Antibody mutations against an ArnR1-like winged helix protein

The target is an ArnR1-like winged helix-turn-helix domain-containing protein from the TACK group.

Target sequence: MPVLRTLLGAHFRILKRLEKAGEDGVVASELIPSREARELVLGMLSSDGLIKRRKKFRGERVFITKKGLILLKSMGEEIVS

Starting antibody Fv, numbered sequentially along each chain: VH: QVQLVQSGAEVKKPGASVKVSCKASGYTFDDYFIHWVRQAPGQGLEWMGYINPYTGATKYNEKFRGKATMTSDTSASTAYMELSSLRSDDTAVYYCARKEGGNSPFAYWGQGTTVTVSS VL: DIVMTQSPSTLSASVGDRVTITCKASQDIDEFLAWYQQKPGKAPKLLISDASSLQSGVPSRFSGSGSGTEFTLTISSLQPDDFATYFCQQYPRSPYTFGQGTKLEIK

A model of the two together, with the target as the first chain:
Amino acid sequence: MPVLRTLLGAHFRILKRLEKAGEDGVVASELIPSREARELVLGMLSSDGLIKRRKKFRGERVFITKKGLILLKSMGEEIVS
Amino acid sequence: QVQLVQSGAEVKKPGASVKVSCKASGYTFDDYFIHWVRQAPGQGLEWMGYINPYTGATKYNEKFRGKATMTSDTSASTAYMELSSLRSDDTAVYYCARKEGGNSPFAYWGQGTTVTVSS
Amino acid sequence: DIVMTQSPSTLSASVGDRVTITCKASQDIDEFLAWYQQKPGKAPKLLISDASSLQSGVPSRFSGSGSGTEFTLTISSLQPDDFATYFCQQYPRSPYTFGQGTKLEIK
């Protein structure tokens, strides 16, 4: 599945950053500065259950889910092996 | 029903160590972080840090770095906090707590473990 | 670190009174503030999340409001069971800090 790994590369980097942030999460605009790209990418990751979004009046924070952590672990194992 | 049950009270001398346990039930243990919160006698609440039982990753409040060590055992559904080089000002009630998820408050608390350090 | 400052430190009131406790954050925390009640010898109990959302089983006489840096907890008609210490807490950014507490004493 080399093509699948390549297609998920940018999303893998986003999920890795969210993993490091832990329960603090990351401010959405700091994660993806472009509004259009942010809405597209975060929408897709959220619909796949890989992240959780907490949007309030003054901003949005994003958190990795356990499903997202499982995906990161499986992709890391494929890269190593 | 989510429940966090902590180990019993401890009386220690200065210089000793203590390991407090927090046994979780009513949910999948490694789905959620376990946090630790301290309350000295007559004082407010201080967040000490957390562990992610799925990854083993920890984060400590700078105040407690080097004092506290947080671990977990998923097979026992139990989180642990060890306090080292105890001093009299480590006398406090220590709580474990869990959030519902990221960016949320502590919805579930253990009953607390009193650690008393006296000569 | 985000400093949470409560006022007053001690509040004396009678059954039936309306009481208000204030919490200020040193930085903007949006609505991500909780209120806890703690009785002697017990763990804190979560009353309100997200500044104003009442937890299940919490009496409707408790309400919260505010956003940004200033928040309030209001008890509309104080009951004997409400004698306790109250803490606010921010949760978007570690270290997750608490206010110093407000001890509510019933006259």

All structures and binding effects here come from computation, not measurement.

1. VH T28 grazes target K66, and VL Y96 hydrogen-bonds to target D24. Will VH T28E + VL Y96K let the antibody engage more strongly? No, it is predicted to bind less strongly, so the starting design remains the parent. The candidate has no reliable pose. Losing the D24 bond is a plausible cause, but either mutation could be responsible.

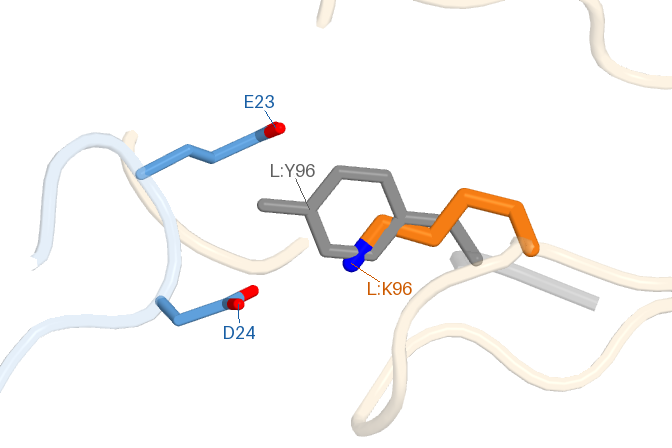
VL Y96K beside target E23 and D24, with the old side chain gray, the new one orange and target residues blue. These views use one predicted model apiece and draw its polar contacts as dashes; the text goes by what most predictions agree on, which may be fewer bonds.

2. VH Y50 rests against target E23, while VL S94 hydrogen-bonds to target D24 through backbone and side chain. What does VH Y50D + VL S94N do to binding? It impairs predicted binding, and the pose becomes uncertain. Aspartate may be repelled by this acidic loop, and asparagine may fit poorly where serine sits.

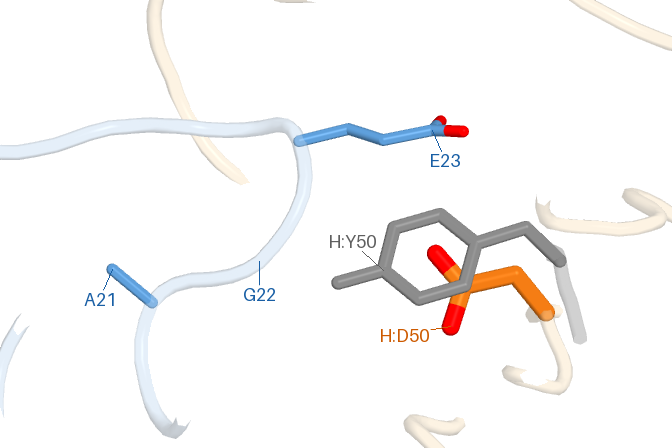
VH Y50D beside target A21, G22 and E23.

3. VL Y91 only brushes target R54. How does VL Y91F alter recognition? Modelled recognition is essentially unchanged, and the parent stays. Phenylalanine makes the same marginal contact, suggesting that the hydroxyl contributes little.

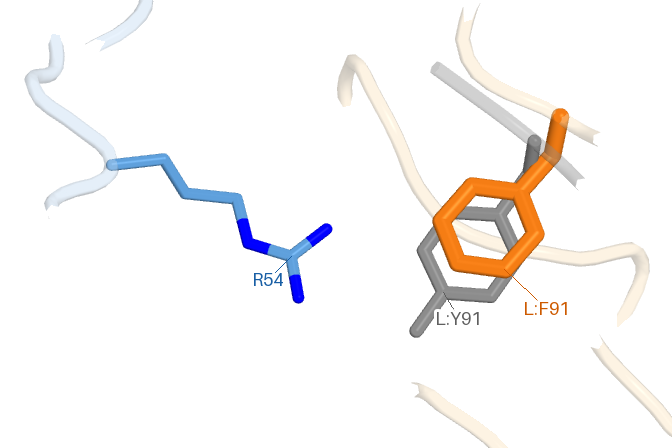
VL Y91F beside target R54.

4. VL E31 lies against target K56, and VL Y96 hydrogen-bonds to target D24. What does VL E31R + VL Y96L do to the interaction? It loosens the predicted interaction, leaving no dependable pose. Arginine brings positive charge toward a lysine, and leucine lacks tyrosine's hydroxyl, so either could hurt.

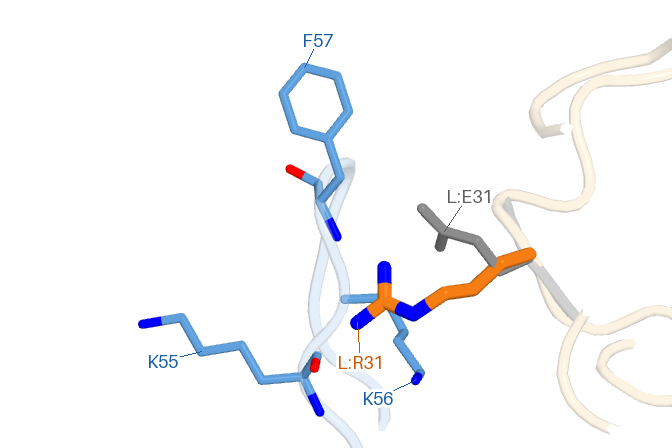
VL E31R, laid onto the parent's pose, beside target K55, K56 and F57.

5. VH K99 forms a salt bridge with target E23. Which binds more tightly, the VH K99L candidate or the parent? Neither; they are predicted to be equivalent, and lysine stays. Leucine and VH H35 both pack against E23, perhaps offsetting the lost charge pair.

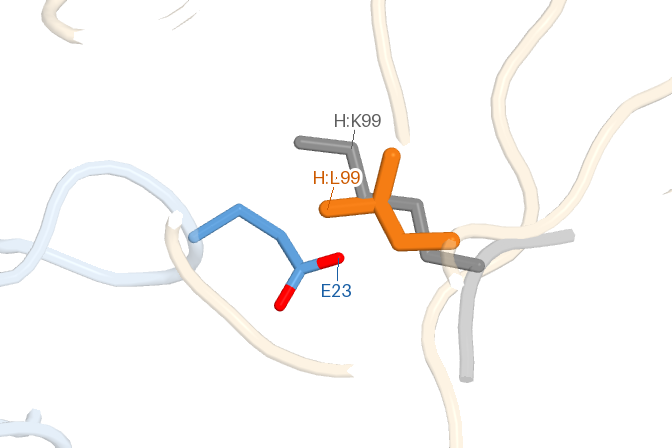
VH K99L beside target E23.

6. VH T55 makes only glancing contact with target L69. Will VH T55L strengthen engagement? No, computed binding is about as strong, so threonine stays. Leucine packs against target E19 and L69, but this added contact brings no evident benefit.

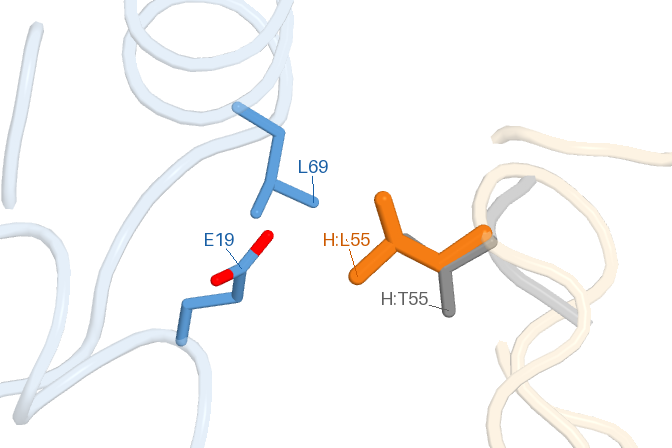
VH T55L beside target E19 and L69.

7. VH N103, in the third heavy-chain binding loop, touches target F63 and hydrogen-bonds through its backbone to target R54. What does VH N103L do to binding? It enhances predicted binding, and this candidate becomes the parent. Leucine keeps the backbone bond and packs against R54, R61 and F63 on the target's strands. A nonpolar side chain may suit that ring and the arginine stems. However, some VL contacts with target K56 and R58 disappear, so the gain may involve a wider adjustment.

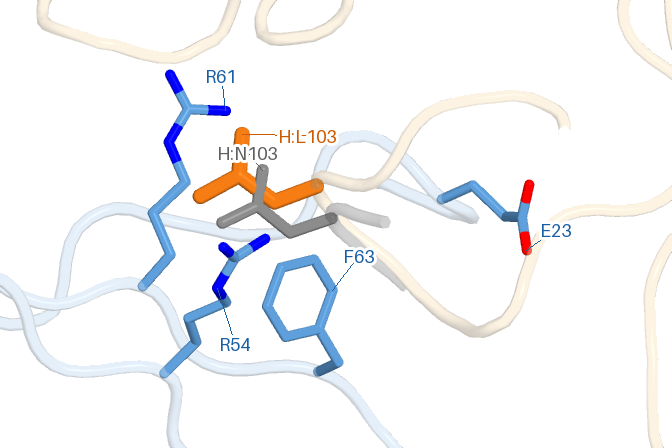
VH N103L beside target E23, R54, R61 and F63.

8. VL S94 holds target D24 with backbone and hydroxyl hydrogen bonds. How does VL S94M alter recognition? Predicted recognition worsens sharply, and no trustworthy pose emerges. Methionine is longer and has no hydroxyl, so this lone mutation suggests that the site needs a small hydrogen-bond donor.

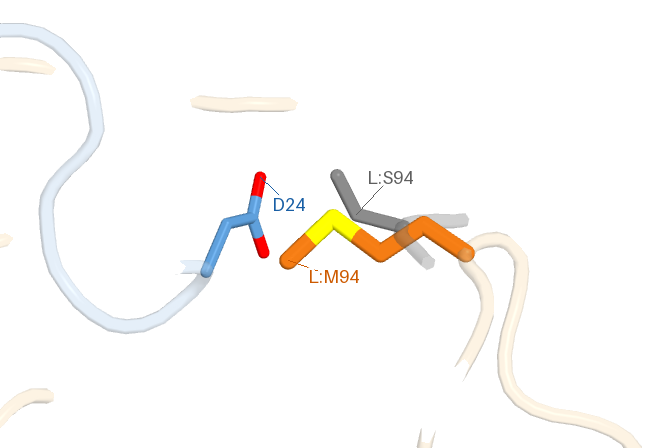
VL S94M beside target D24.

9. VL P92, in the third light-chain binding loop, hydrogen-bonds through its backbone to target R61. What does VL P92Y do to the interaction? It greatly tightens the modelled interaction and is carried forward. Tyrosine keeps the bond and packs against R61, as aromatic rings often do with arginine. VL D30 also gains contacts with target R58, and VL E31 forms a salt bridge with target K56, so the benefit may extend to the neighbouring loop.

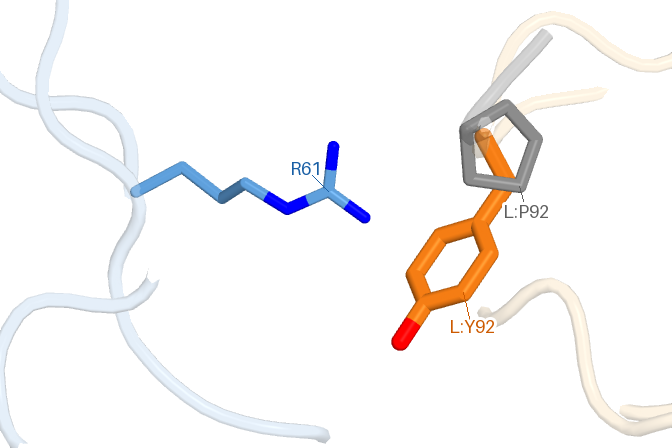
VL P92Y beside target R61.

10. VH F33 covers target G22 and E23, while VL F32 leans on target R54 and K56. Which binds more tightly, VH F33Y + VL F32N or the parent? The candidate is predicted to, and both mutations are kept. VH Y33 preserves the packing, and VL N32 hydrogen-bonds to K56, which loses its salt bridge with VL E31. New hydrogen bonds also link VH Y50 to the E23 backbone and the VH G102 backbone to R54. Better polar pairing may explain the gain, though neither mutation can be credited alone.

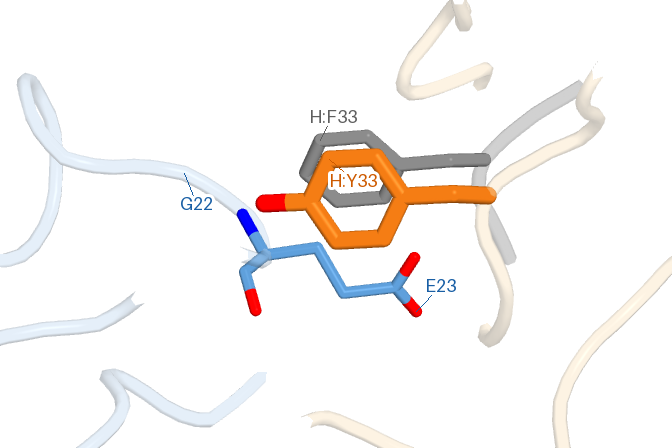
VH F33Y beside target G22 and E23.

11. VH G102 bonds through its backbone to target R54, which VH S104 scarcely reaches. Will VH G102Y + VH S104D let the antibody engage more strongly? No, predicted strength is about the same, and the parent stays. Tyrosine keeps the bond and packs against target K52 and F63, while aspartate forms a salt bridge with R54. These favorable-looking contacts do not explain the flat result.

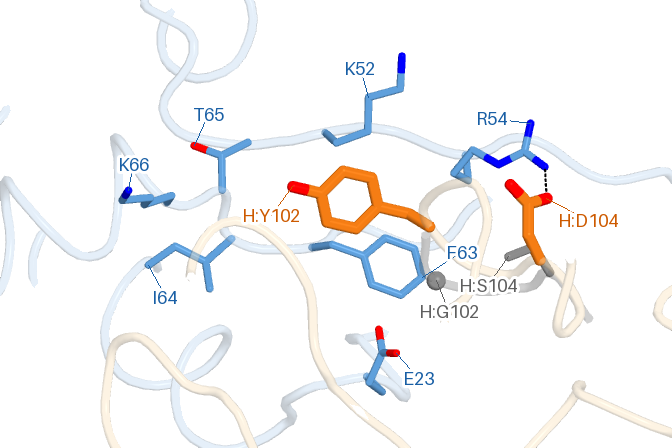
VH G102Y + VH S104D beside target E23, K52, R54, F63, I64, T65 and K66.

12. VH G101 lightly touches target E23 and R54. What does VH G101H do to binding? It leaves computed binding about unchanged and is not kept. Histidine packs against R54 and hydrogen-bonds to it, but VH G102 loses its own bond there, so the changes may cancel.

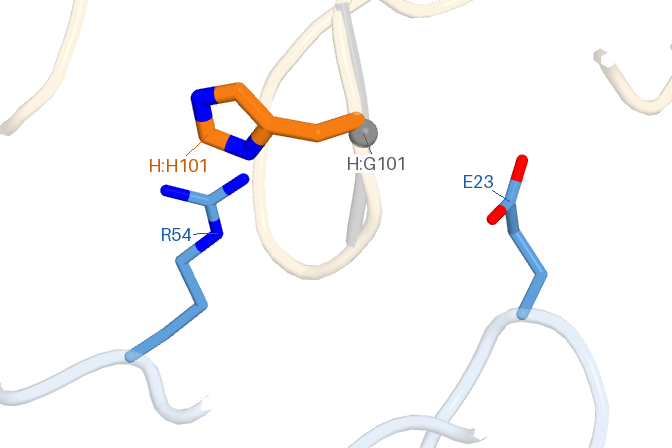
VH G101H beside target E23 and R54.

13. In the current parent, VH L103 packs against target K56, R61 and F63, and its backbone bonds to K56. How does VH L103G alter recognition? Predicted recognition is about the same, and leucine stays. Glycine retains only the backbone bond. Leucine's packing thus seems dispensable in this parent, perhaps because the mutations adopted since now support the interface.

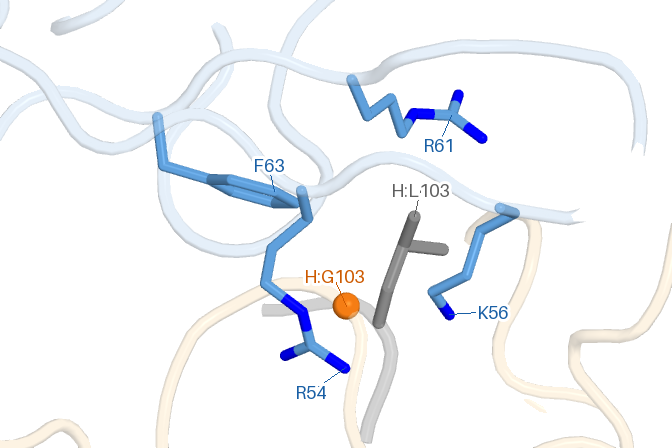
VH L103G beside target R54, K56, R61 and F63.

14. VL Y92 meets target R61 through packing and a backbone hydrogen bond. What does VL Y92K do to the interaction? It loosens the predicted interaction, so tyrosine stays. The bond survives, but the packing goes, and VL D30 loses contacts with target F57 and R58. Lysine also places positive charge near arginine, which probably compounds the loss of the ring.

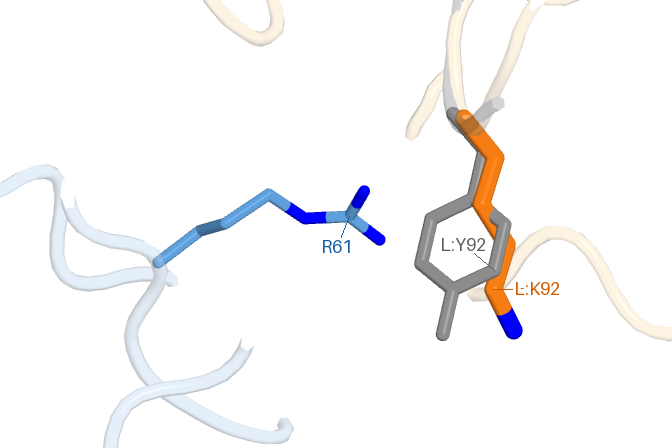
VL Y92K beside target R61.

15. VH K99 now only skims target E23. Which binds more tightly, this parent or its VH K99L variant? Neither; the predictions are again equivalent, and the parent stays. Leucine packs against E23 as before, suggesting that positive charge is optional here.

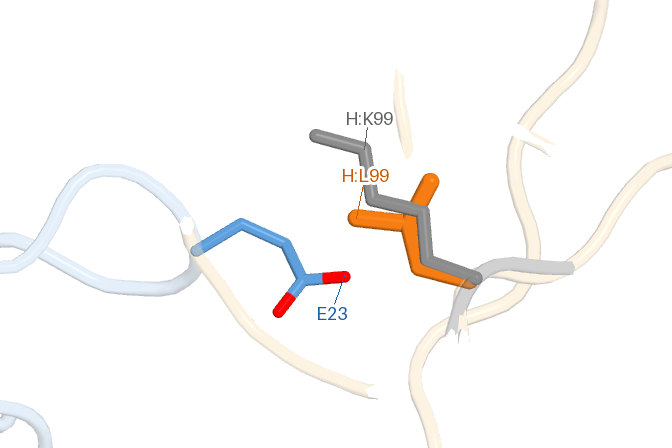
VH K99L beside target E23.

16. VH K59 forms a salt bridge with target D24. Will VH K59H strengthen engagement? No, expected binding is about as strong, and lysine stays. Histidine makes no lasting target contact, so this salt bridge appears to contribute little.

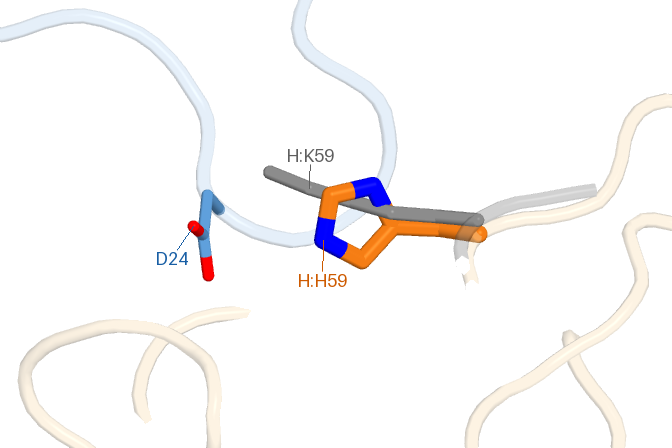
VH K59H beside target D24.

The best design carries VH F33Y + VH N103L + VL F32N + VL P92Y. It is predicted to bind far better than the start, with a confidently modelled interface.

Final sequence: VH: QVQLVQSGAEVKKPGASVKVSCKASGYTFDDYYIHWVRQAPGQGLEWMGYINPYTGATKYNEKFRGKATMTSDTSASTAYMELSSLRSDDTAVYYCARKEGGLSPFAYWGQGTTVTVSS VL: DIVMTQSPSTLSASVGDRVTITCKASQDIDENLAWYQQKPGKAPKLLISDASSLQSGVPSRFSGSGSGTEFTLTISSLQPDDFATYFCQQYYRSPYTFGQGTKLEIK

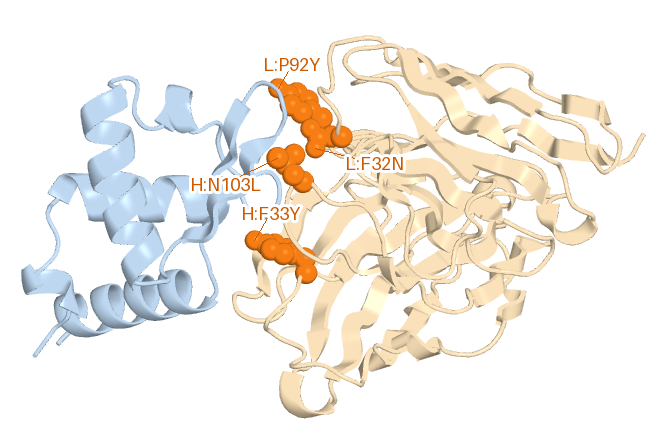
The final complex, with the target pale blue, the antibody pale orange and side chains that differ from the start as orange spheres.

The predictions most clearly favor an aromatic side chain at VL 92, against target R61, and a small hydrogen-bonding serine at VL 94, against target D24. Around that acidic loop, they also support keeping tyrosines at VL 96 and VH 50, although the evidence comes from paired mutations. VH Y33 and VL N32 are favored together. Leucine at VH 103 improves on asparagine, yet glycine does about as well in the final setting.

In the final model, acidic residues meet the target's basic ones: VH D30 and D31 pair with target K66, VL D28 and D30 with target R58, and VL D50 with target K56. No candidate tests these directly.

The predictions argue against bulk at VL 94 and lysine at VL 92 and, less certainly, against negative charge near target E23 or positive charge near target K56. Extra contacts from VH 55, 101, 102 and 104 bring no clear predicted gain, and the lysines at VH 59 and 99 appear replaceable.